The site on this putative glutaredoxin protein poses a mixed chemical problem. A binder has to cover a proline-rich loop and the start of a helix while also accommodating exposed backbone groups and charged side chains, which are costly to take out of water without a partner.

Target sequence: MGIHVLVRTTPPCGYCVKTKALLDMKGLAYTTEDHETPERVEAFKNAGHRSFPRVFIDDELIGGFDELQAHLQDKSSGDDDF

Starting binder, a nanobody: QVQLVESGGGLVQAGGSLRLSCAASGFISSIMGIAWFRRAPGKEREFVAAILLELGVTFYTDSVKGRFTISRDHAKNTVSLQMNSLRPEDTAVYYCAANRIGNYGYDPYAYWGQGTRVTVSA

Here is the predicted structure of the unmutated complex.
Amino acid sequence: MGIHVLVRTTPPCGYCVKTKALLDMKGLAYTTEDHETPERVEAFKNAGHRSFPRVFIDDELIGGFDELQAHLQDKSSGDDDF
Amino acid sequence: QVQLVESGGGLVQAGGSLRLSCAASGFISSIMGIAWFRRAPGKEREFVAAILLELGVTFYTDSVKGRFTISRDHAKNTVSLQMNSLRPEDTAVYYCAANRIGNYGYDPYAYWGQGTRVTVSA
């Protein structure tokens, strides 16, 4: 399971921080891409994203904090849905 | 609506201390985090420190780490910035701003106070 999160850390985005905290609490490995500069924020907008954070699992956009929390509650017992 | 009012600014000599306060009123249950920003003359506003109220997690820009402490007052929804070992380069207007629940946009801090002036003389 590859988790990648688009975040903003300066200034800290509250939902970004909660997302990292949730993943840390679950012991899940993840990578982040920080959008600190106006250029990076503009690229984020041009990609069609409208909010922080953006959470990807296996290259599929899941959404933000609320969607990640729901996704982790629905995780199957070692099997993927068919 | 959320309203934010800063206080505690003033004139202080280098090496001195000041304590800023940010008082929130209105629909305060929607406040997820409070941050302090500052604007020096001729410069853009910069991030200083933040606290997420639910988690109690704090953040600091590097130049203030170890000198400034952000904290929440237990009695009120008031966030304070204790500024120790002040330097002339800390001279700025200091603003508090709120990140509200439901604000997922590009700029998470949408509600701002009017600012309090801090002057640090050499």
């Amino acid at each position: 399971m590859g988790i990648h999160v688009l975040v903003r850390t300066t200034p800290p985005c509250g939902y970004c921080v909660k997302t990292k905290a949730l993943l840390d609490m679950k012991g899940l490995a993840y990578t982040t891409e920080d959008h600190e500069t106006p250029e990076r924020v503009e690229a984020f907008k041009n990609a069609g994203h409208r909010s922080f954070p953006r959470v990807f699992i296996d290259d599929e956009l899941i959404g933000g904090f609320d969607e990640l929390q729901a996704h982790l509650q629905d995780k199957s017992s070692g099997d993927d849905d068919f | 609506q959320v309203q934010l009012v800063e206080s505690g600014g003033g004139l202080v000599q280098a090496g001195g201390s000041l304590r800023l306060s940010c008082a929130a009123s209105g629909f305060i249950s929607s406040i997820m985090g409070i941050a302090w920003f500052r604007r020096a003359p001729g410069k853009e506003r910069e991030f200083v420190a933040a606290i997420l109220l639910e988690l109690g997690v704090t953040f600091y820009t590097d130049s203030v780490k170890g000198r400034f402490t952000i904290s929440r007052d237990h009695a009120k929804n008031t966030v304070s910035l204790q500024m120790n070992s002040l330097r002339p380069e800390d001279t700025a207007v200091y603003y508090c701003a709120a990140n509200r629940i439901g604000n997922y946009g590009y700029d998470p801090y949408a509600y701002w106070g009017q600012g309090t002036r801090v002057t640090v003389s050499a």

All structures and outcomes here are computed, and none is confirmed by experiment. Each variant is made from, and compared with, the baseline, meaning the best design so far.

If the binder takes on L to F at position 52, in CDR2, its engagement with the target is predicted to improve. Leucine lies against target G14 and V17, and phenylalanine keeps both while reaching P12 and C13. The broad ring probably covers this loop-to-helix junction more fully. A backbone hydrogen bond with the target's own F52 also shifts from binder Y104 to G105. The replacement joins the baseline.

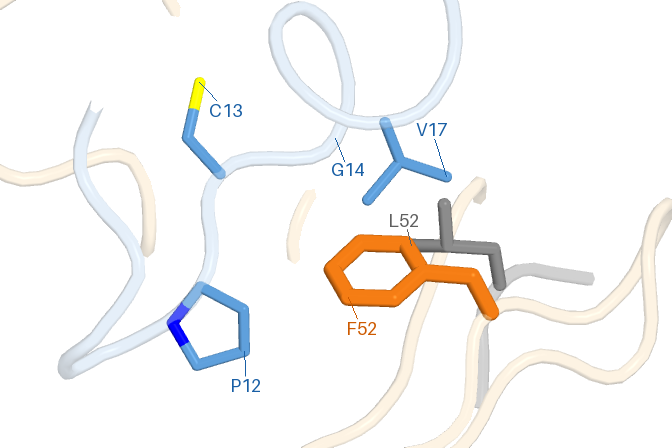
L to F at position 52, with the old side chain gray, the new one orange and target P12, C13, G14 and V17 blue. Here and below, any dashes link polar atoms that lie close in one sampled model; the text follows the consensus of the predictions, so the two can differ.

Combining F to M at position 59, Y to L at 106 and Y to R at 109 strongly disfavors predicted binding. In the baseline, binder F59 covers target P12 and V17, binder Y106 meets F44, K45, H49 and R50, and binder Y109 rests on P11 and P12. The variant cannot be placed reliably, so lost aromatic packing is only a plausible cause.

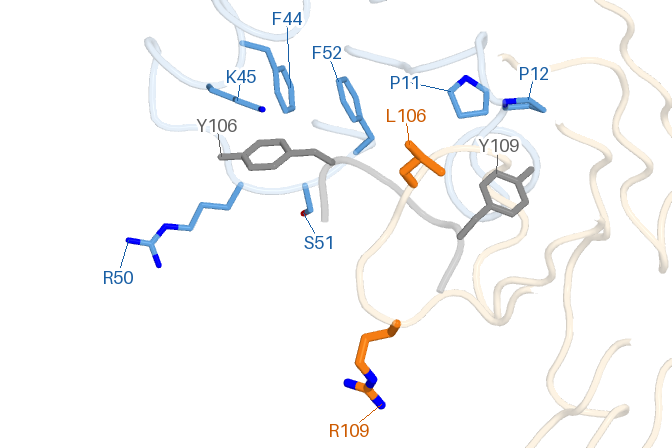
Y to L at 106 and Y to R at 109, overlaid on the baseline pose near target P11, P12, F44, K45 and R50.

By the prediction, A to W at position 50 with N to W at 99 greatly diminishes binding. Binder A50 sits against target P12, and binder N99 hydrogen-bonds to the backbone of target G14. No dependable complex emerges, perhaps because the tryptophans need more room than these positions offer.

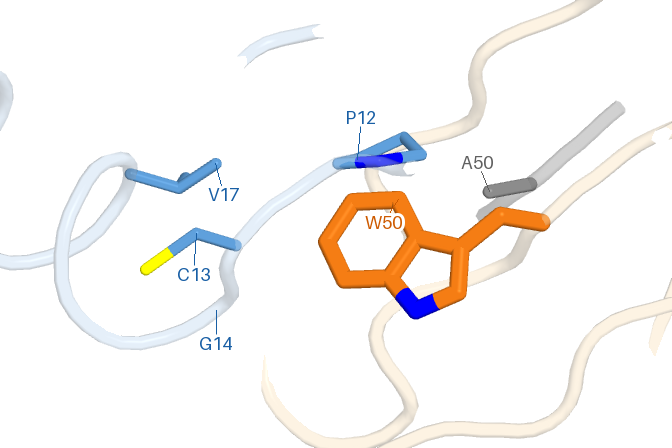
A to W at position 50, beside target P12, C13, G14 and V17.

With M to V at position 32 and G to I at 105, computed binding comes out far weaker than for the baseline. M32, in the binder's CDR1, contacts target G14 and Y15, while G105, in CDR3, pairs its backbone with that of target F52. The variant's placement is uncertain, and this comparison cannot separate the replacements.

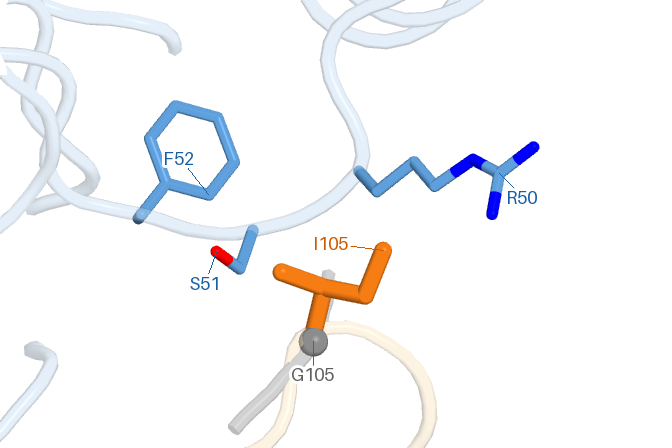
G to I at position 105, overlaid on the baseline pose near target R50, S51 and F52.

If the binder takes on L to F at position 55, G to T at 102 and G to P at 105, its engagement is expected to be severely impaired. Binder L55 only grazes target V17 and A21, whereas the glycines make backbone hydrogen bonds to target Y15 and F52. No clear binding geometry results. Proline lacks an amide hydrogen and both glycine replacements restrict the backbone, which may distort CDR3.

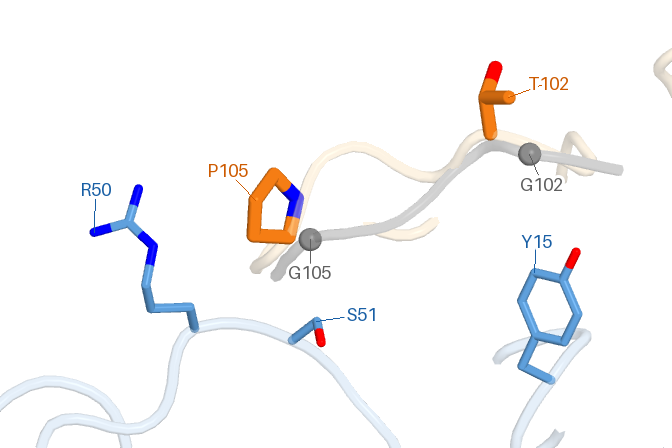
G to P at 105 and G to T at 102, with target Y15, R50 and S51.

F to T at position 52 of the binder strongly disfavors modelled binding. The ring spans target P12, C13, G14 and V17, and with threonine the binder has no settled position. A small polar side chain probably cannot supply the nonpolar cover that leucine gives in part and phenylalanine more fully.

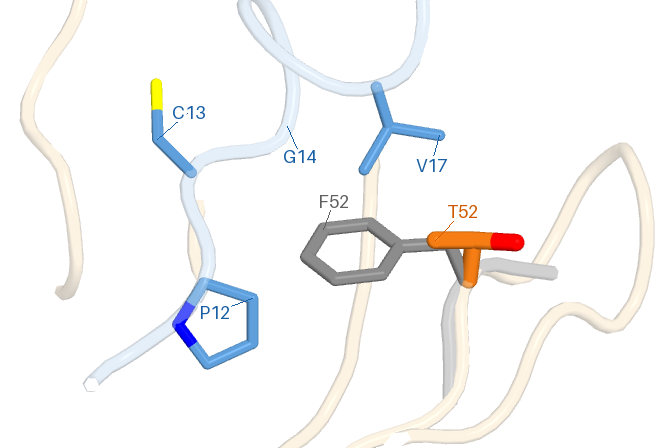
F to T at position 52, overlaid on the baseline pose by target P12, C13, G14 and V17.

According to the calculation, G to E at position 105 with Y to M at 109 sharply diminishes binding. Binder G105 bonds to the backbone of target F52, and binder Y109 both covers target P11 and P12 and hydrogen-bonds to the P12 backbone. Methionine has no equivalent hydroxyl, but without a trustworthy structure either replacement could be responsible.

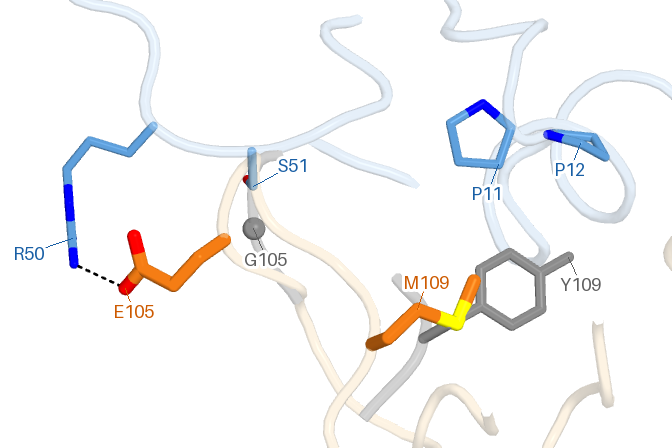
G to E at 105 and Y to M at 109, with target P11, P12, R50 and S51.

With M to V at position 32 alone, predicted binding comes out far weaker than for the baseline. The new contacts cannot be established, but short, branched valine probably fails to reach target G14 and Y15 as methionine does. This replacement could account for the earlier loss alongside G to I at 105, leaving the isoleucine's effect unknown.

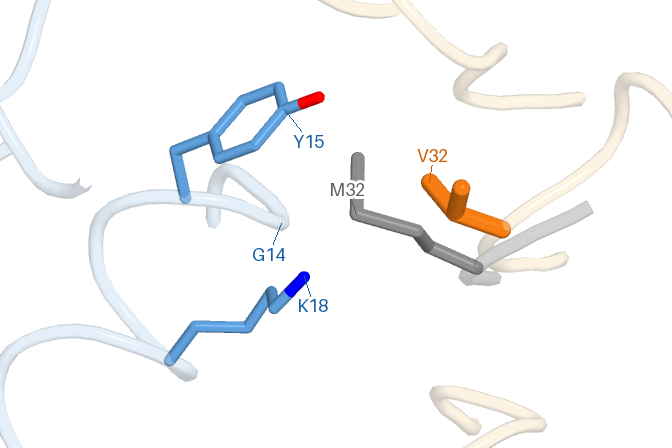
M to V at position 32, with target G14, Y15 and K18.

If the binder takes on F to L at position 52, I to Q at 101 and G to P at 105, its modelled engagement is greatly impaired. These remove the ring over target P12 to V17, alter a glancing contact with target Y15 and constrain the backbone facing target F52. No reliable arrangement is found. Since the starting design forms an interface with leucine, that reversal is unlikely to be the whole cause.

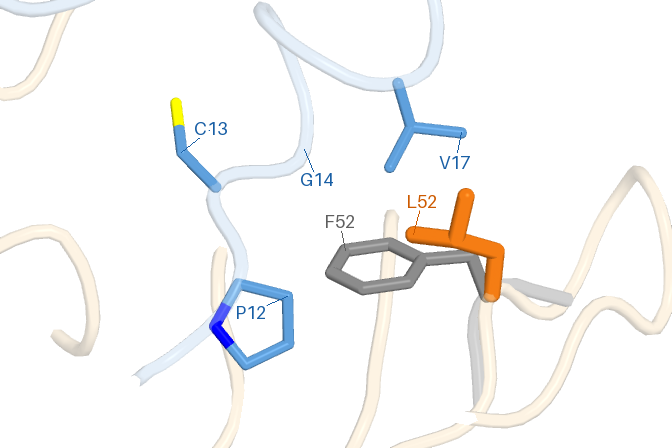
F to L at position 52, overlaid on the baseline pose by target P12, C13, G14 and V17.

N to F at position 99, in CDR3, disfavors predicted binding. The ring lies against target C13, G14 and Y15 but gives up asparagine's hydrogen bond to the G14 backbone. Binder G105 and P108 lose their contacts with target F52 and C13, although binder M32 and V57 now touch target K18 and V17. Added packing apparently does not repay the lost hydrogen bonds.

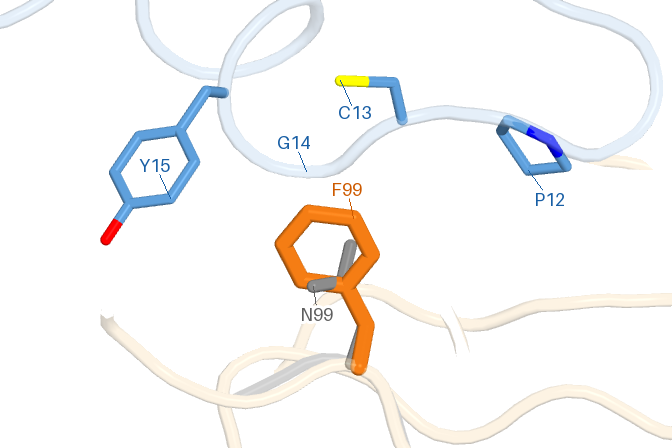
N to F at position 99, with target P12, C13, G14 and Y15.

By the prediction, Y to V at position 106 with D to E at 107 likely enhances binding. Valine keeps the backbone hydrogen bond to target R8 and the packing against F44, K45 and R50, exchanging target H49 for F52. Aspartate has no stable partner, whereas the longer glutamate forms a salt bridge with target R8. The backbone bond to target F52 returns to binder Y104. The bridge may help, but neither replacement is tested alone. Both are carried forward.

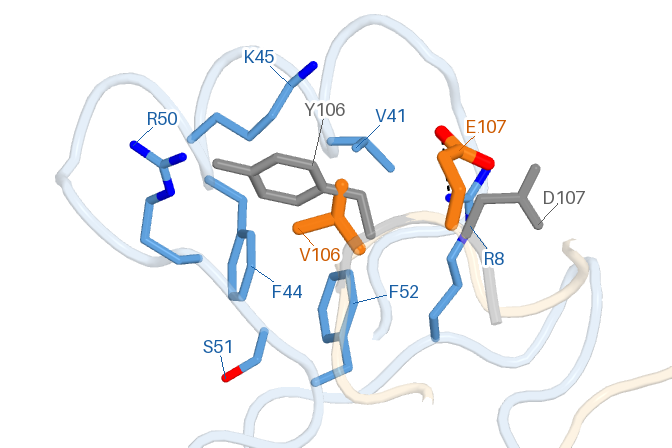
Y to V at 106 and D to E at 107, with target R8, F44, K45, R50 and F52.

With I to T at position 28, N to D at 99 and I to E at 101, computed binding comes out stronger than for the baseline. Position 28 makes no lasting contact either way, and binder D99 retains the bond to the target G14 backbone. Binder E101 trades a faint touch on target Y15 for a salt bridge with K18, and binder G105 again pairs with target F52. Extra negative charge plausibly suits the lysine, though individual contributions are unresolved. All three enter the baseline.

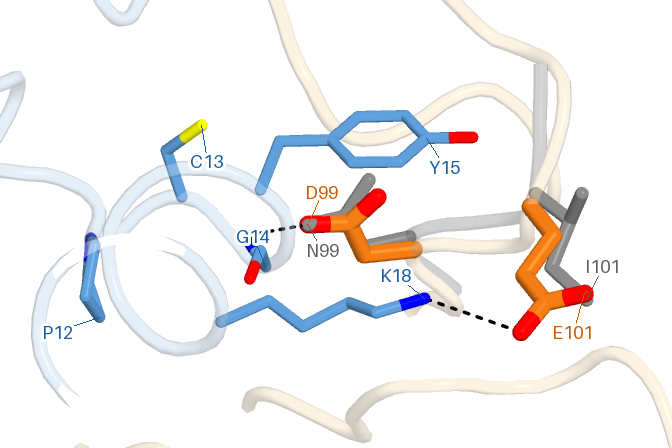
N to D at 99 and I to E at 101, with target G14, Y15 and K18.

If the binder takes on E to K at position 107, P to Y at 108 and Y to T at 109, its engagement is predicted to suffer badly. This stretch normally bridges to target R8 and fits against P11, P12 and C13. The variant's geometry is unresolved, but lysine could repel the arginine while the other replacements disturb the fit.

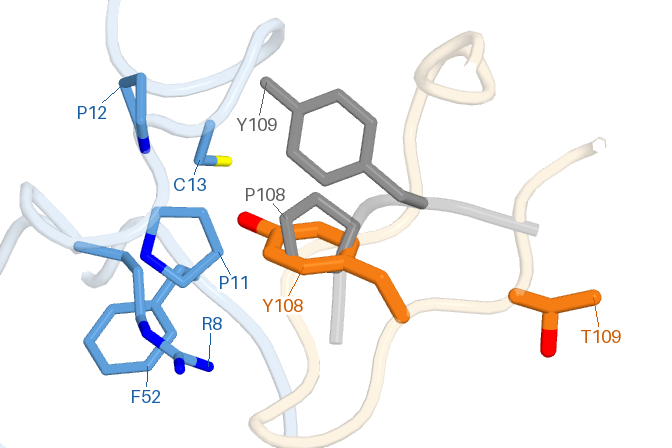
P to Y at 108 and Y to T at 109, overlaid on the baseline pose near target R8, P11, P12 and C13.

M to D at position 32 strongly disfavors computed binding. Methionine lies along target G14, Y15 and K18, while aspartate holds no steady contact. Binder D99 and Y104 lose their hydrogen bonds to target G14 and Y15, and a new salt bridge from binder E54 to target K18 does not compensate. As with valine, missing nonpolar reach is a likely cause.

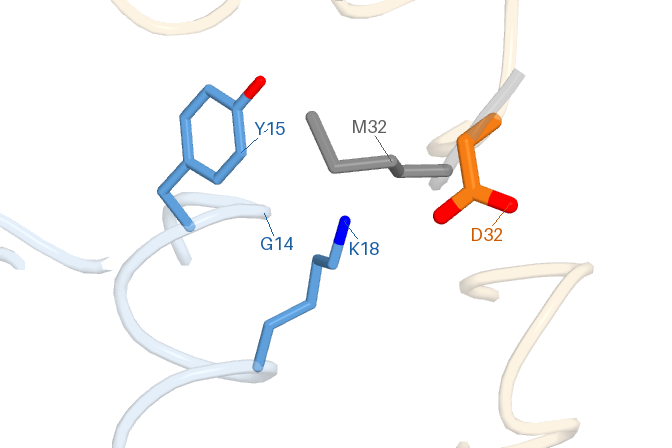
M to D at position 32, with target G14, Y15 and K18.

According to the calculation, M to L at position 32, E to Y at 107 and P to F at 108 together greatly diminish binding. Leucine keeps target G14 and Y15 but misses K18, and tyrosine gives up the target R8 bridge to brush V41 and K45. Phenylalanine extends proline's packing to target R8 and P12, yet binder E101 also loses its bridge to K18. The lost charge pairs may outweigh the wider packing.

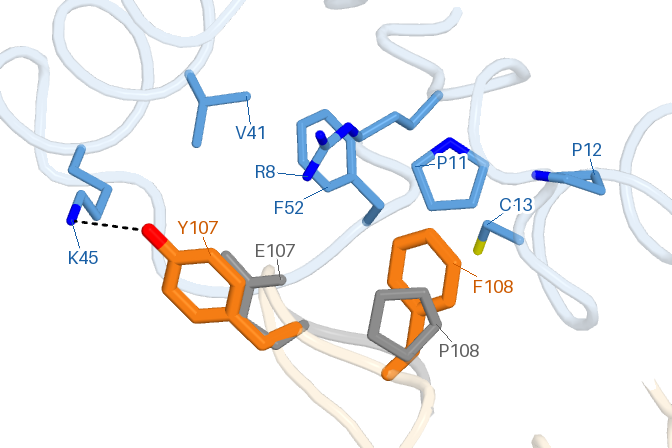
P to F at 108 and E to Y at 107, with target R8, P11, P12, C13, V41 and K45.

With D to S at position 99, predicted binding comes out far weaker than for the baseline. Serine loses the bond to the target G14 backbone, and the polar links from binder E101, Y104 and G105 to target K18, Y15 and F52 go too. It is probably too short to make a bond that helps position CDR3.

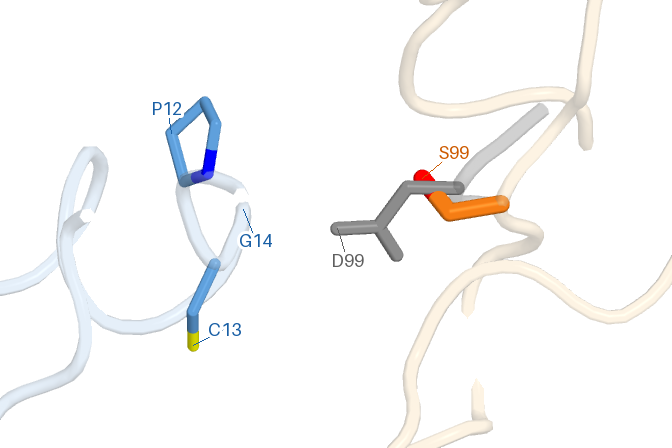
D to S at position 99, with target P12, C13 and G14.

The best design overall carries T28, F52, D99, E101, V106 and E107. Its predicted binding is far better than that of the starting design, with moderate confidence in the modelled interface.

Final sequence: QVQLVESGGGLVQAGGSLRLSCAASGFTSSIMGIAWFRRAPGKEREFVAAIFLELGVTFYTDSVKGRFTISRDHAKNTVSLQMNSLRPEDTAVYYCAADREGNYGVEPYAYWGQGTRVTVSA

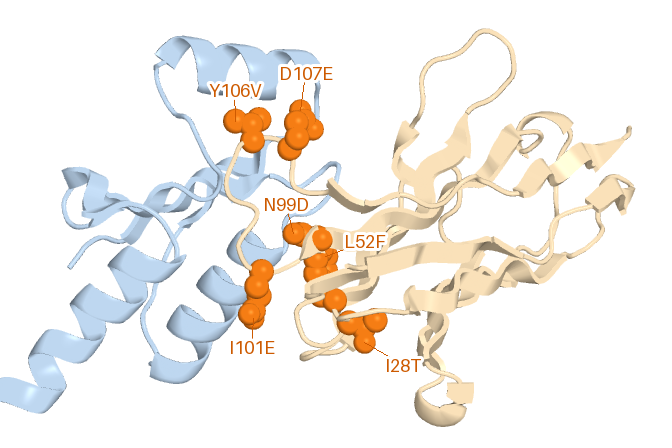
The final complex, with the target pale blue, the binder pale orange and side chains that differ from the start as orange spheres.

The predictions favor nonpolar cover over the target's proline loop and adjoining helix: aromatic rings at binder positions 37, 47, 52, 59 and 109, proline at 108 and a long methionine at 32. Around this they favor aspartate or asparagine at binder 99 for the target G14 backbone, and glutamates at 101 and 107 facing target K18 and R8. Binder Y104 bonds to target Y15 and D66, the glycines at 102 and 105 supply backbone bonds, and valine suffices at 106.

Single replacements support the preferences at binder positions 32, 52 and 99, while the rest come from contacts or combined replacements. The predictions argue against short side chains at 32, a small polar one at 52 and losing the hydrogen bond at 99. More tentatively, they discourage replacing the CDR3 glycines or Y109, or trading salt bridges for bulk.